The target is a secreted protein from an unclassified Streptomyces, possibly a single domain of it.

Target sequence: MRYLSLAAAALAAATALAGPAAADGITIVSPPAFTVDPVGKAPLTCALGLPGVGVPCGSNGPMTSGTKTIGTVYRECTVQKRGTKYDTSSCDATFAFNDGSQIGVRALVPVPHAGVEAKAFDGYVLGGTLAYEGWYGTVHYEPTATAGQYAVTFH

Starting minibinder sequence: DDEEEEEYFQKNLANLEKFLKENPDAKYTPQDKKALKNLLREASEEQQEKLLKFLKKQLKKRDTELIKKLIKVVEDFMENGDDGDDDDDD

Predicted structure:
Amino acid sequence: MRYLSLAAAALAAATALAGPAAADGITIVSPPAFTVDPVGKAPLTCALGLPGVGVPCGSNGPMTSGTKTIGTVYRECTVQKRGTKYDTSSCDATFAFNDGSQIGVRALVPVPHAGVEAKAFDGYVLGGTLAYEGWYGTVHYEPTATAGQYAVTFH
Amino acid sequence: DDEEEEEYFQKNLANLEKFLKENPDAKYTPQDKKALKNLLREASEEQQEKLLKFLKKQLKKRDTELIKKLIKVVEDFMENGDDGDDDDDD
């Protein structure tokens, strides 16, 4: 699994505090939890279709909450270092929600080689638009039982 | 593991084939050299020979400058080894 391990499971996290990004008594709500599947059916957009060190690859796939698709994640990942069990990949992702809101994140992703168990990892929020304008925090990716699928939660 | 390495090579070869079919007018870029040399470093001599044979077959199907340059990259790698020059000097 050289090019992608991204996440699944639903987790609701809510902040009832007025303050960052909130105006006049509006309760700030964390972005919803969702799963992201392995690279979607679209082919990787890499040079020659060949991922590897220093070669950026784009991909996209559905964001799912339960049985419902709530958006699309768009990713660009570049392998930075090949390891024996994991490659270190630098990934940018935009979570594009169905309502038009976006959240951008960045992470160093431990991409497992074939037969190696996926690891959880964290990334950081670059920013958001519309419903998530001004929101900041971390993003957590937790592997599911499905290879390449991660549960995504915001904190 | 030899089976996992062969699966990796075959998957990349299939990806390359799909790329060439879907992008017949693609031009050679510095990233192409880097990507191809990454594959060559991970490949056995037998796999490198398979890759070269595949590219020569693709050239017969469609004579493009991209495929000619990819063949040259593979041939140079097989003769001289990895010289560490992944940056295209243009």

None of these binders has been made or tested, so every structure and every effect on binding is a prediction.

The first variant, Q31M/L39A, is far less likely to bind than the starting design, by the model. Both positions lie in the binder's second helix. Gln31 rests against the target's Ala47 and hydrogen-bonds to the backbone of its Gly54, while Leu39 packs against target Leu50. Methionine cannot replace that hydrogen bond, and alanine offers much less nonpolar surface than leucine. Either loss could explain why the model no longer places the binder reliably. The starting design remains the baseline.

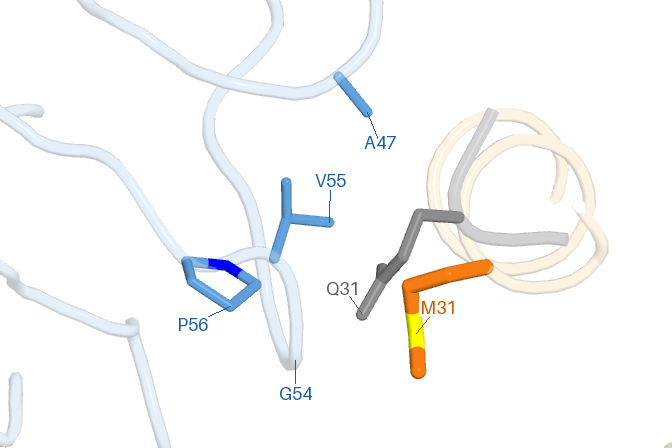
Q31M near target Ala47, Gly54 and Val55, with the variant laid onto the earlier pose; in the close-ups the old side chain is gray, the new one orange and the target's residues blue. Each close-up shows one of several predicted models, with close polar atoms joined by dashes; only those that persist from model to model count as bonds in the text.

With A35D, computed binding drops sharply. The methyl group of the binder's Ala35, also in the second helix, sits against target Ala47 and Val55. Aspartate is larger and charged, and would probably have to shed water among nonpolar neighbors that offer nothing in return. No dependable complex emerges, and the alanine stays.

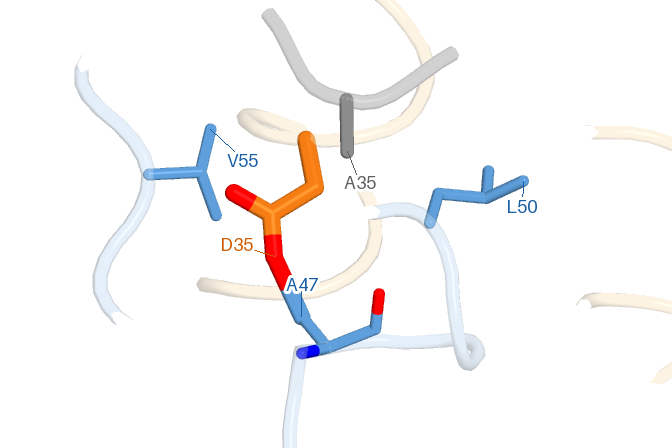
A35D beside target Ala47, Leu50 and Val55.

N15L/N38L ranks about level with the baseline. In the first helix, Asn15 only grazes target Leu48 and Gly49, whereas leucine there packs against Pro51. In the second, Leu38 gives up the asparagine's hydrogen bond to the backbone of target Val53 and merely brushes Gly52 and Val55. The binder's Gln31 and Lys34 also lose their contacts with target Gly54, and Ala35 loses Val55. Gains and losses may cancel, and neither swap is kept.

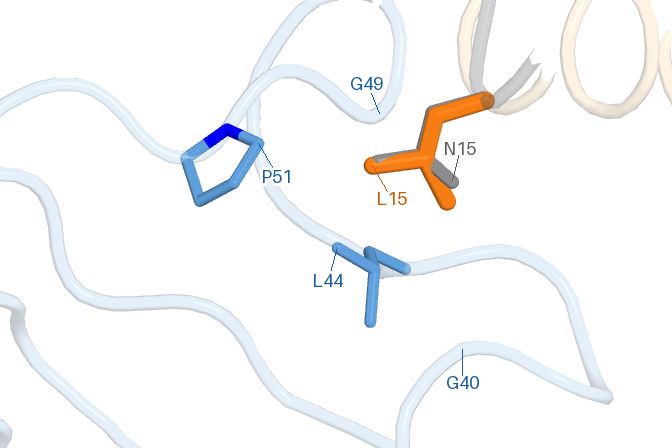
N15L near target Gly49 and Pro51, with the old binder laid onto the new pose.

F19L/L39F comes out far behind in the prediction. In the baseline, Phe19 of the first helix lies against target Leu48, and Leu39 against target Leu50; the variant has no trustworthy pose. Both replacements are hydrophobic, so nonpolar character alone seems insufficient. Leucine may cover too little at position 19, or the rigid ring may crowd position 39. The pair is discarded.

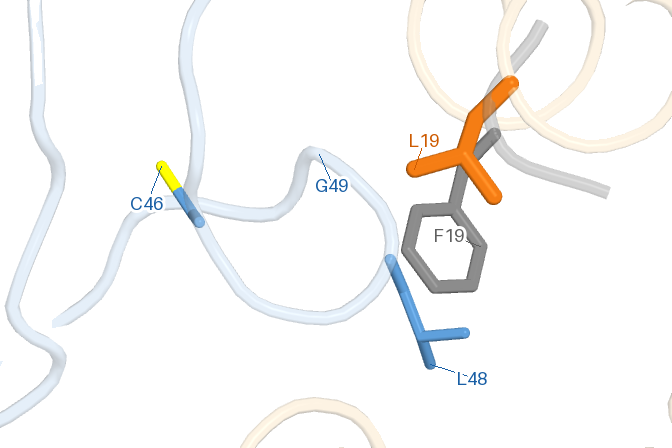
F19L beside target Cys46, Leu48 and Gly49.

D32T/N38S ranks better and becomes the baseline. Both second-helix positions keep their jobs: Thr32 packs against target Leu48 as the aspartate does, and Ser38 preserves the hydrogen bond to the Val53 backbone. Threonine plausibly suits a leucine neighbor because it is uncharged and carries a methyl group, though the credit cannot be divided between the swaps. Elsewhere, the binder's Glu5 gains a salt bridge to target Arg82, and Phe19 reaches target Gly49. Gln31 loses its hydrogen bond to target Gly54, and Lys34 its packing there.

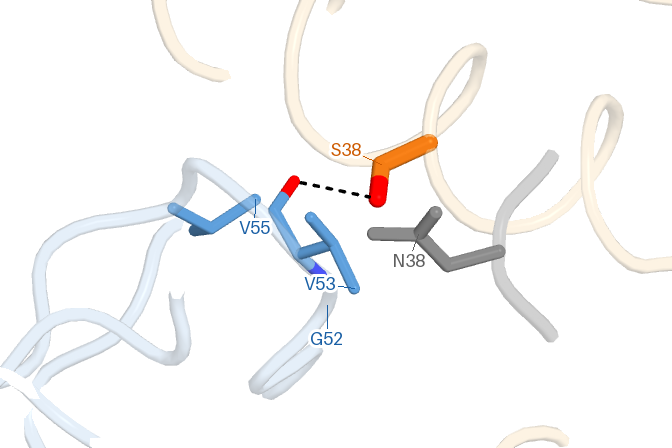
N38S next to target Gly52, Val53 and Val55.

The charge reversal E42K is expected to hurt badly. The binder's Glu42, farther along the second helix, forms a salt bridge with Arg82 on a strand of the target. Lysine removes that attraction and brings a positive charge toward the arginine, a likely reason the model cannot settle on a binding position. Glu42 is retained.

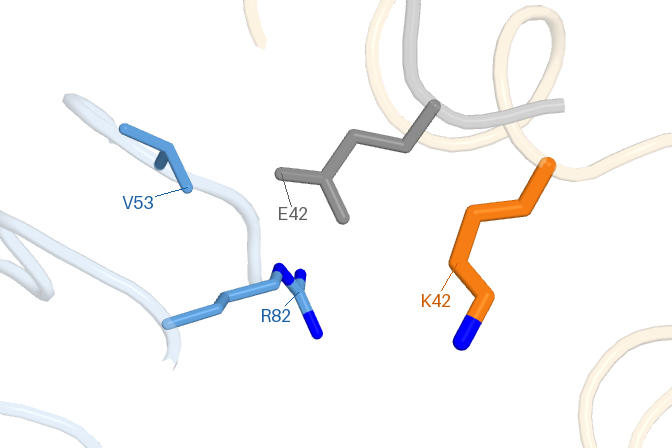
E42K with target Val53 and Arg82.

N12H lowers computed binding. Asn12, in the binder's first helix, packs against target Leu50, and histidine keeps that contact while adding Pro51. The contacts do not explain the decline, which shows that touching more of the target need not improve a design. The baseline is unchanged.

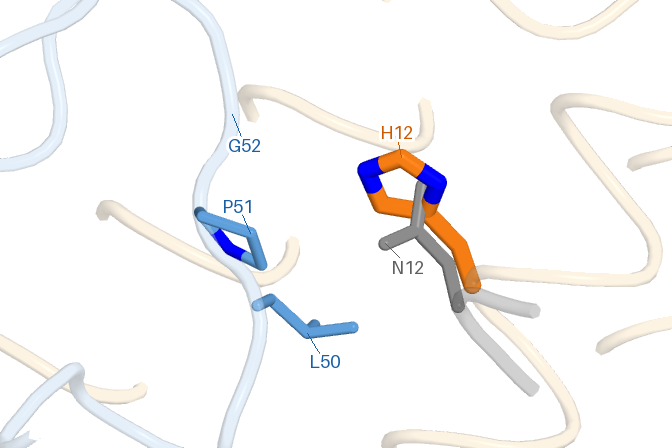
N12H alongside target Leu50, Pro51 and Gly52.

E5L/N15H, two swaps in the first helix, also ranks worse. Leu5 has no lasting contact with the target, where Glu5 forms a salt bridge with Arg82. His15, like the asparagine it replaces, only skims target Leu48, Gly49 and Pro51. The missing salt bridge is the more apparent cost, although the swap at position 5 is not tried alone. Both are set aside.

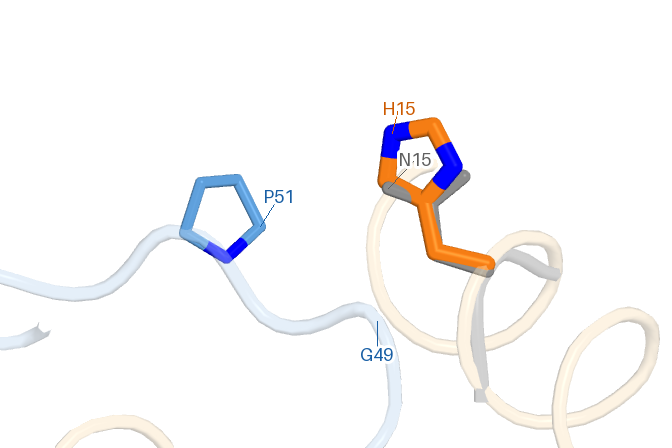
N15H near target Gly49 and Pro51.

K34F makes the design more likely to bind, by the model. In the baseline, Lys34 of the second helix hydrogen-bonds to the backbone of target Gly54. Phenylalanine trades that bond for packing against Gly54 and Val55. Glycine has no side chain to shield its backbone, so a flat ring can lie close to it, and this may be worth more than a hydrogen bond from a flexible lysine. The binder's Glu4 also gains a hydrogen bond to target His113. Phe34 joins Thr32 and Ser38 in the baseline.

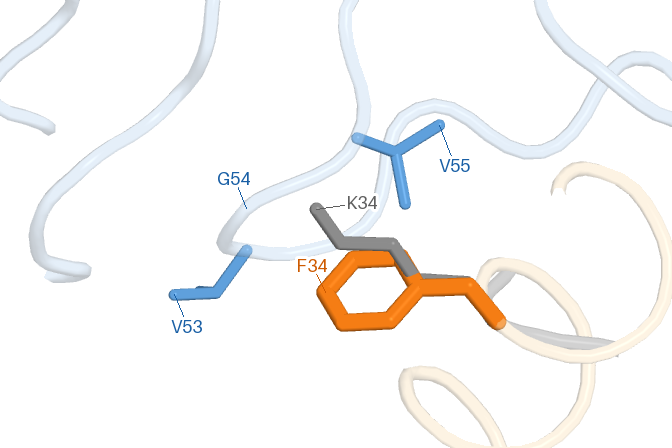
K34F beside target Val53, Gly54 and Val55.

For S38L/L70M, computed binding goes down steeply. Ser38 supplies the hydrogen bond to the target's Val53 backbone, and Leu70, in the binder's fourth helix, packs against target Leu48. Leucine cannot make that bond, methionine alters the shape of the packing, and the model finds no convincing arrangement. Leucine at position 38 is tolerated in the earlier N15L/N38L variant, so the damage here could come from Met70 or from the changed surroundings. Neither swap carries forward.

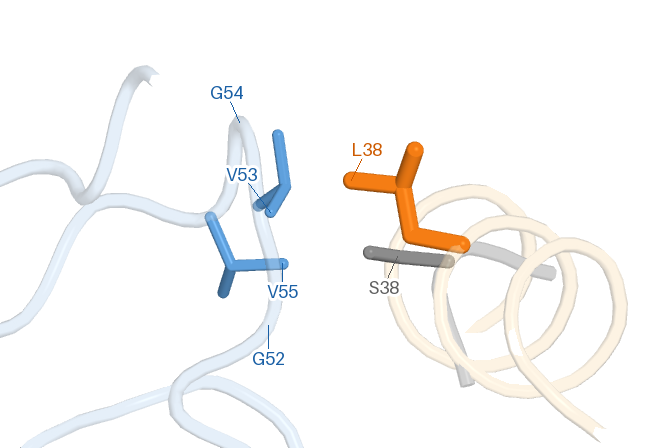
S38L near target Gly52 through Val55, with the variant laid onto the earlier pose.

E5K/F19S ranks far worse than the baseline. Glu5 pairs with target Arg82, which lysine would repel, and Phe19 covers target Leu48 and Gly49, a job for which serine is small and polar. Each swap removes a different kind of interaction from the first helix, and either might account for the lack of a well-defined complex. The baseline holds.

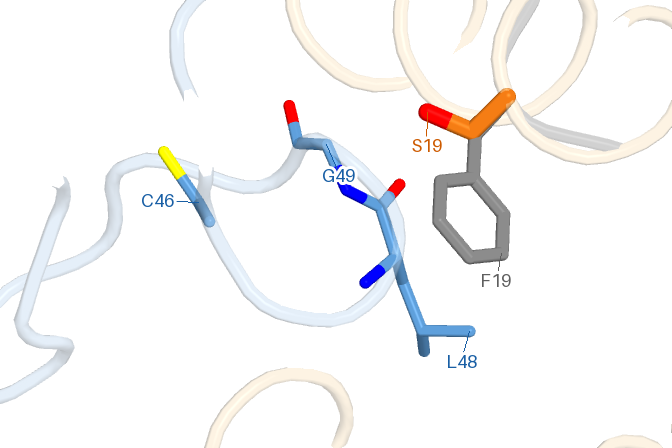
F19S near target Cys46, Leu48 and Gly49, with the variant laid onto the earlier pose.

L36F/L66I is much less likely to bind, according to the model. Leu36 in the second helix makes only glancing contact with target Leu48 and Leu50, and Phe36 packs more fully against Leu48. In the fourth helix, Ile66 loses the leucine's faint contact with that same target residue. These small shifts hardly explain so large a fall. The new shapes may disturb how the binder's own helices fit together, and both leucines stay.

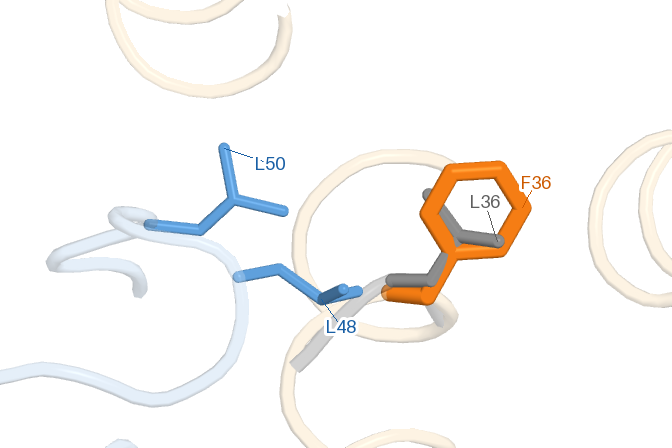
L36F next to target Leu48 and Leu50.

S38D comes out far behind in the prediction. Aspartate gives up the serine's hydrogen bond to the target's Val53 backbone, and instead packs against Gly52 and forms a salt bridge with Arg82. Meanwhile, the binder's Glu4 loses its hydrogen bond to target His113, Tyr8 its packing on Arg82, and Phe34 its packing on Gly54. The new charge may pull the interface out of alignment at a cost greater than the salt bridge repays. Ser38 remains.

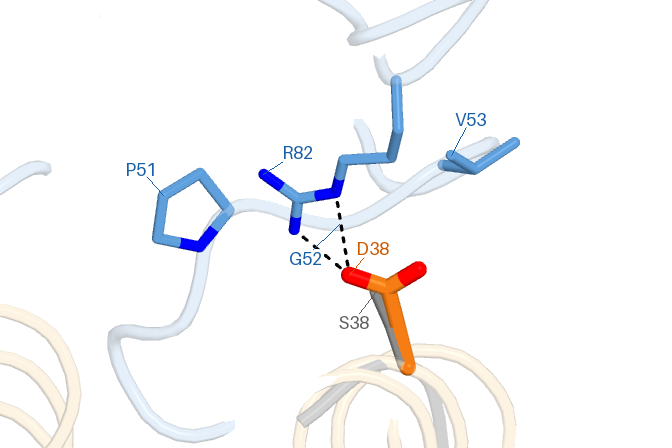
S38D with target Gly52, Val53 and Arg82, the old binder laid onto the new pose.

Y8R/V74T is expected to help, and it becomes the baseline. Tyr8, in the first helix, packs against target Arg82, and Arg8 does so too despite bringing like charges together. Arginines can stack their flat ends, and nearby acidic residues may soften the repulsion. Position 74, in the fourth helix, has no steady contact with the target as either valine or threonine, so any effect there is presumably indirect. The binder's Glu4 also gains packing against target His113. Which swap brings the benefit is unresolved.

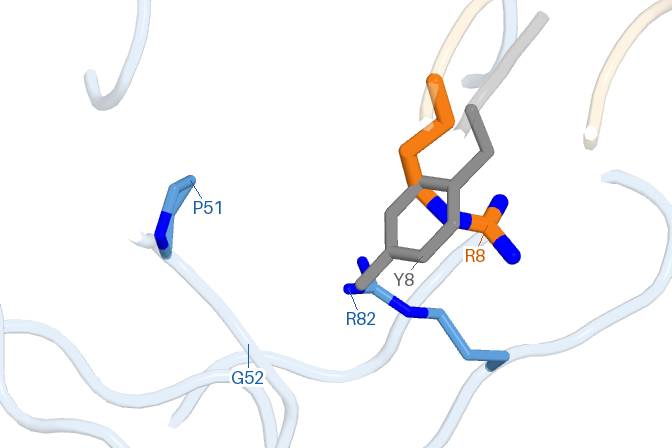
Y8R near target Pro51, Gly52 and Arg82.

D25K leaves computed binding essentially unchanged. Position 25 lies in a binder loop, where neither aspartate nor lysine makes a lasting contact with the target. Reversing a charge seems to matter little away from the interface, and the swap is not adopted.

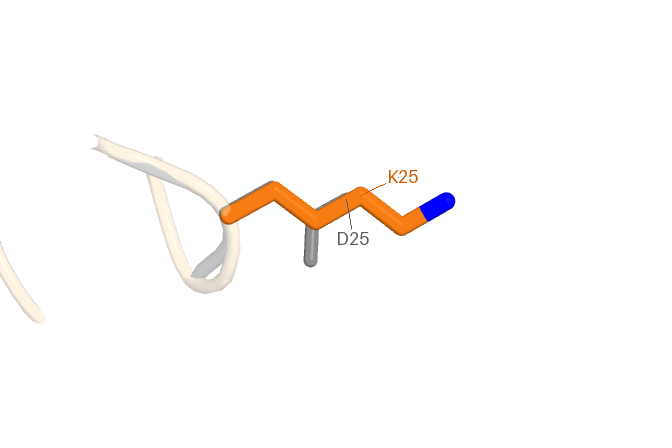
D25K, with no target residue close enough to be drawn.

N12I ranks much worse. The binder's Asn12 packs against target Leu50, while isoleucine scarcely reaches it. A hydrophobic residue might seem a natural partner for leucine, but isoleucine branches close to the backbone and may fit this spot poorly. Since histidine also does worse, the position may depend on asparagine's particular size and polarity. Asn12 stays.

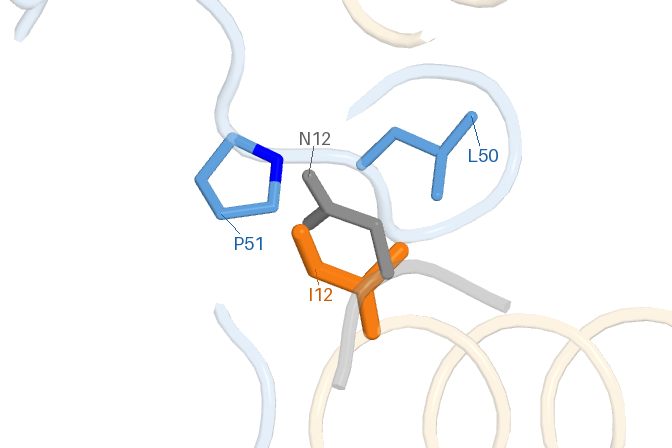
N12I beside target Leu50 and Pro51.

The best design overall carries Y8R/D32T/K34F/N38S/V74T. It ranks far better than the starting design, and the model is confident in its interface.

Final sequence: DDEEEEERFQKNLANLEKFLKENPDAKYTPQTKFALKSLLREASEEQQEKLLKFLKKQLKKRDTELIKKLIKVTEDFMENGDDGDDDDDD

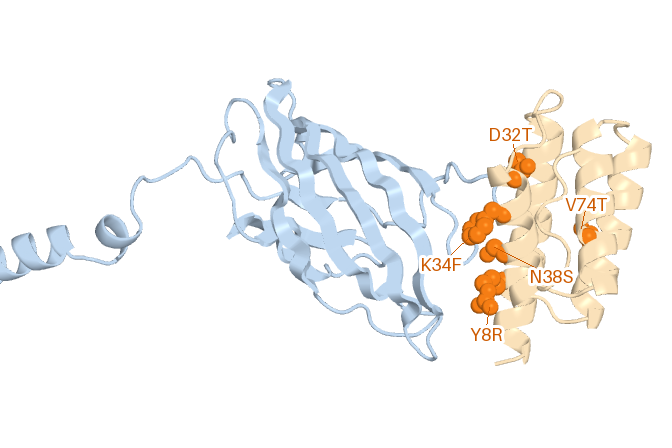
The whole final complex, with the target pale blue, the binder pale orange and the side chains that differ from the start shown as orange spheres.

The predictions favor a binder that fits closely around the target's largely nonpolar loop from Ala47 to Val55. The binder's Leu16, Phe19, Thr32 and Leu70 gather around target Leu48, while Asn12 and Leu39 meet target Leu50. Single swaps support asparagine at position 12, a small nonpolar residue at 35 against target Ala47 and Val55, and an aromatic ring at 34 over target Gly54 and Val55. Keeping Phe19, Leu39 and Leu70 also looks prudent, although they are changed only in paired swaps.

On the polar side, the predictions favor a small, neutral hydrogen-bonding residue such as serine at position 38, facing the target's Val53 backbone, and glutamate at 42 to pair with target Arg82. The binder's Arg8 can pack against that arginine, and Glu4 extends the interface to target His113. The changes to avoid are aspartate at 35 or 38, lysine at 42, and histidine or isoleucine at 12, along with reshaping the leucines at 36 and 66 together. An added contact or salt bridge is no guarantee of better predicted binding, particularly when it displaces contacts already in place.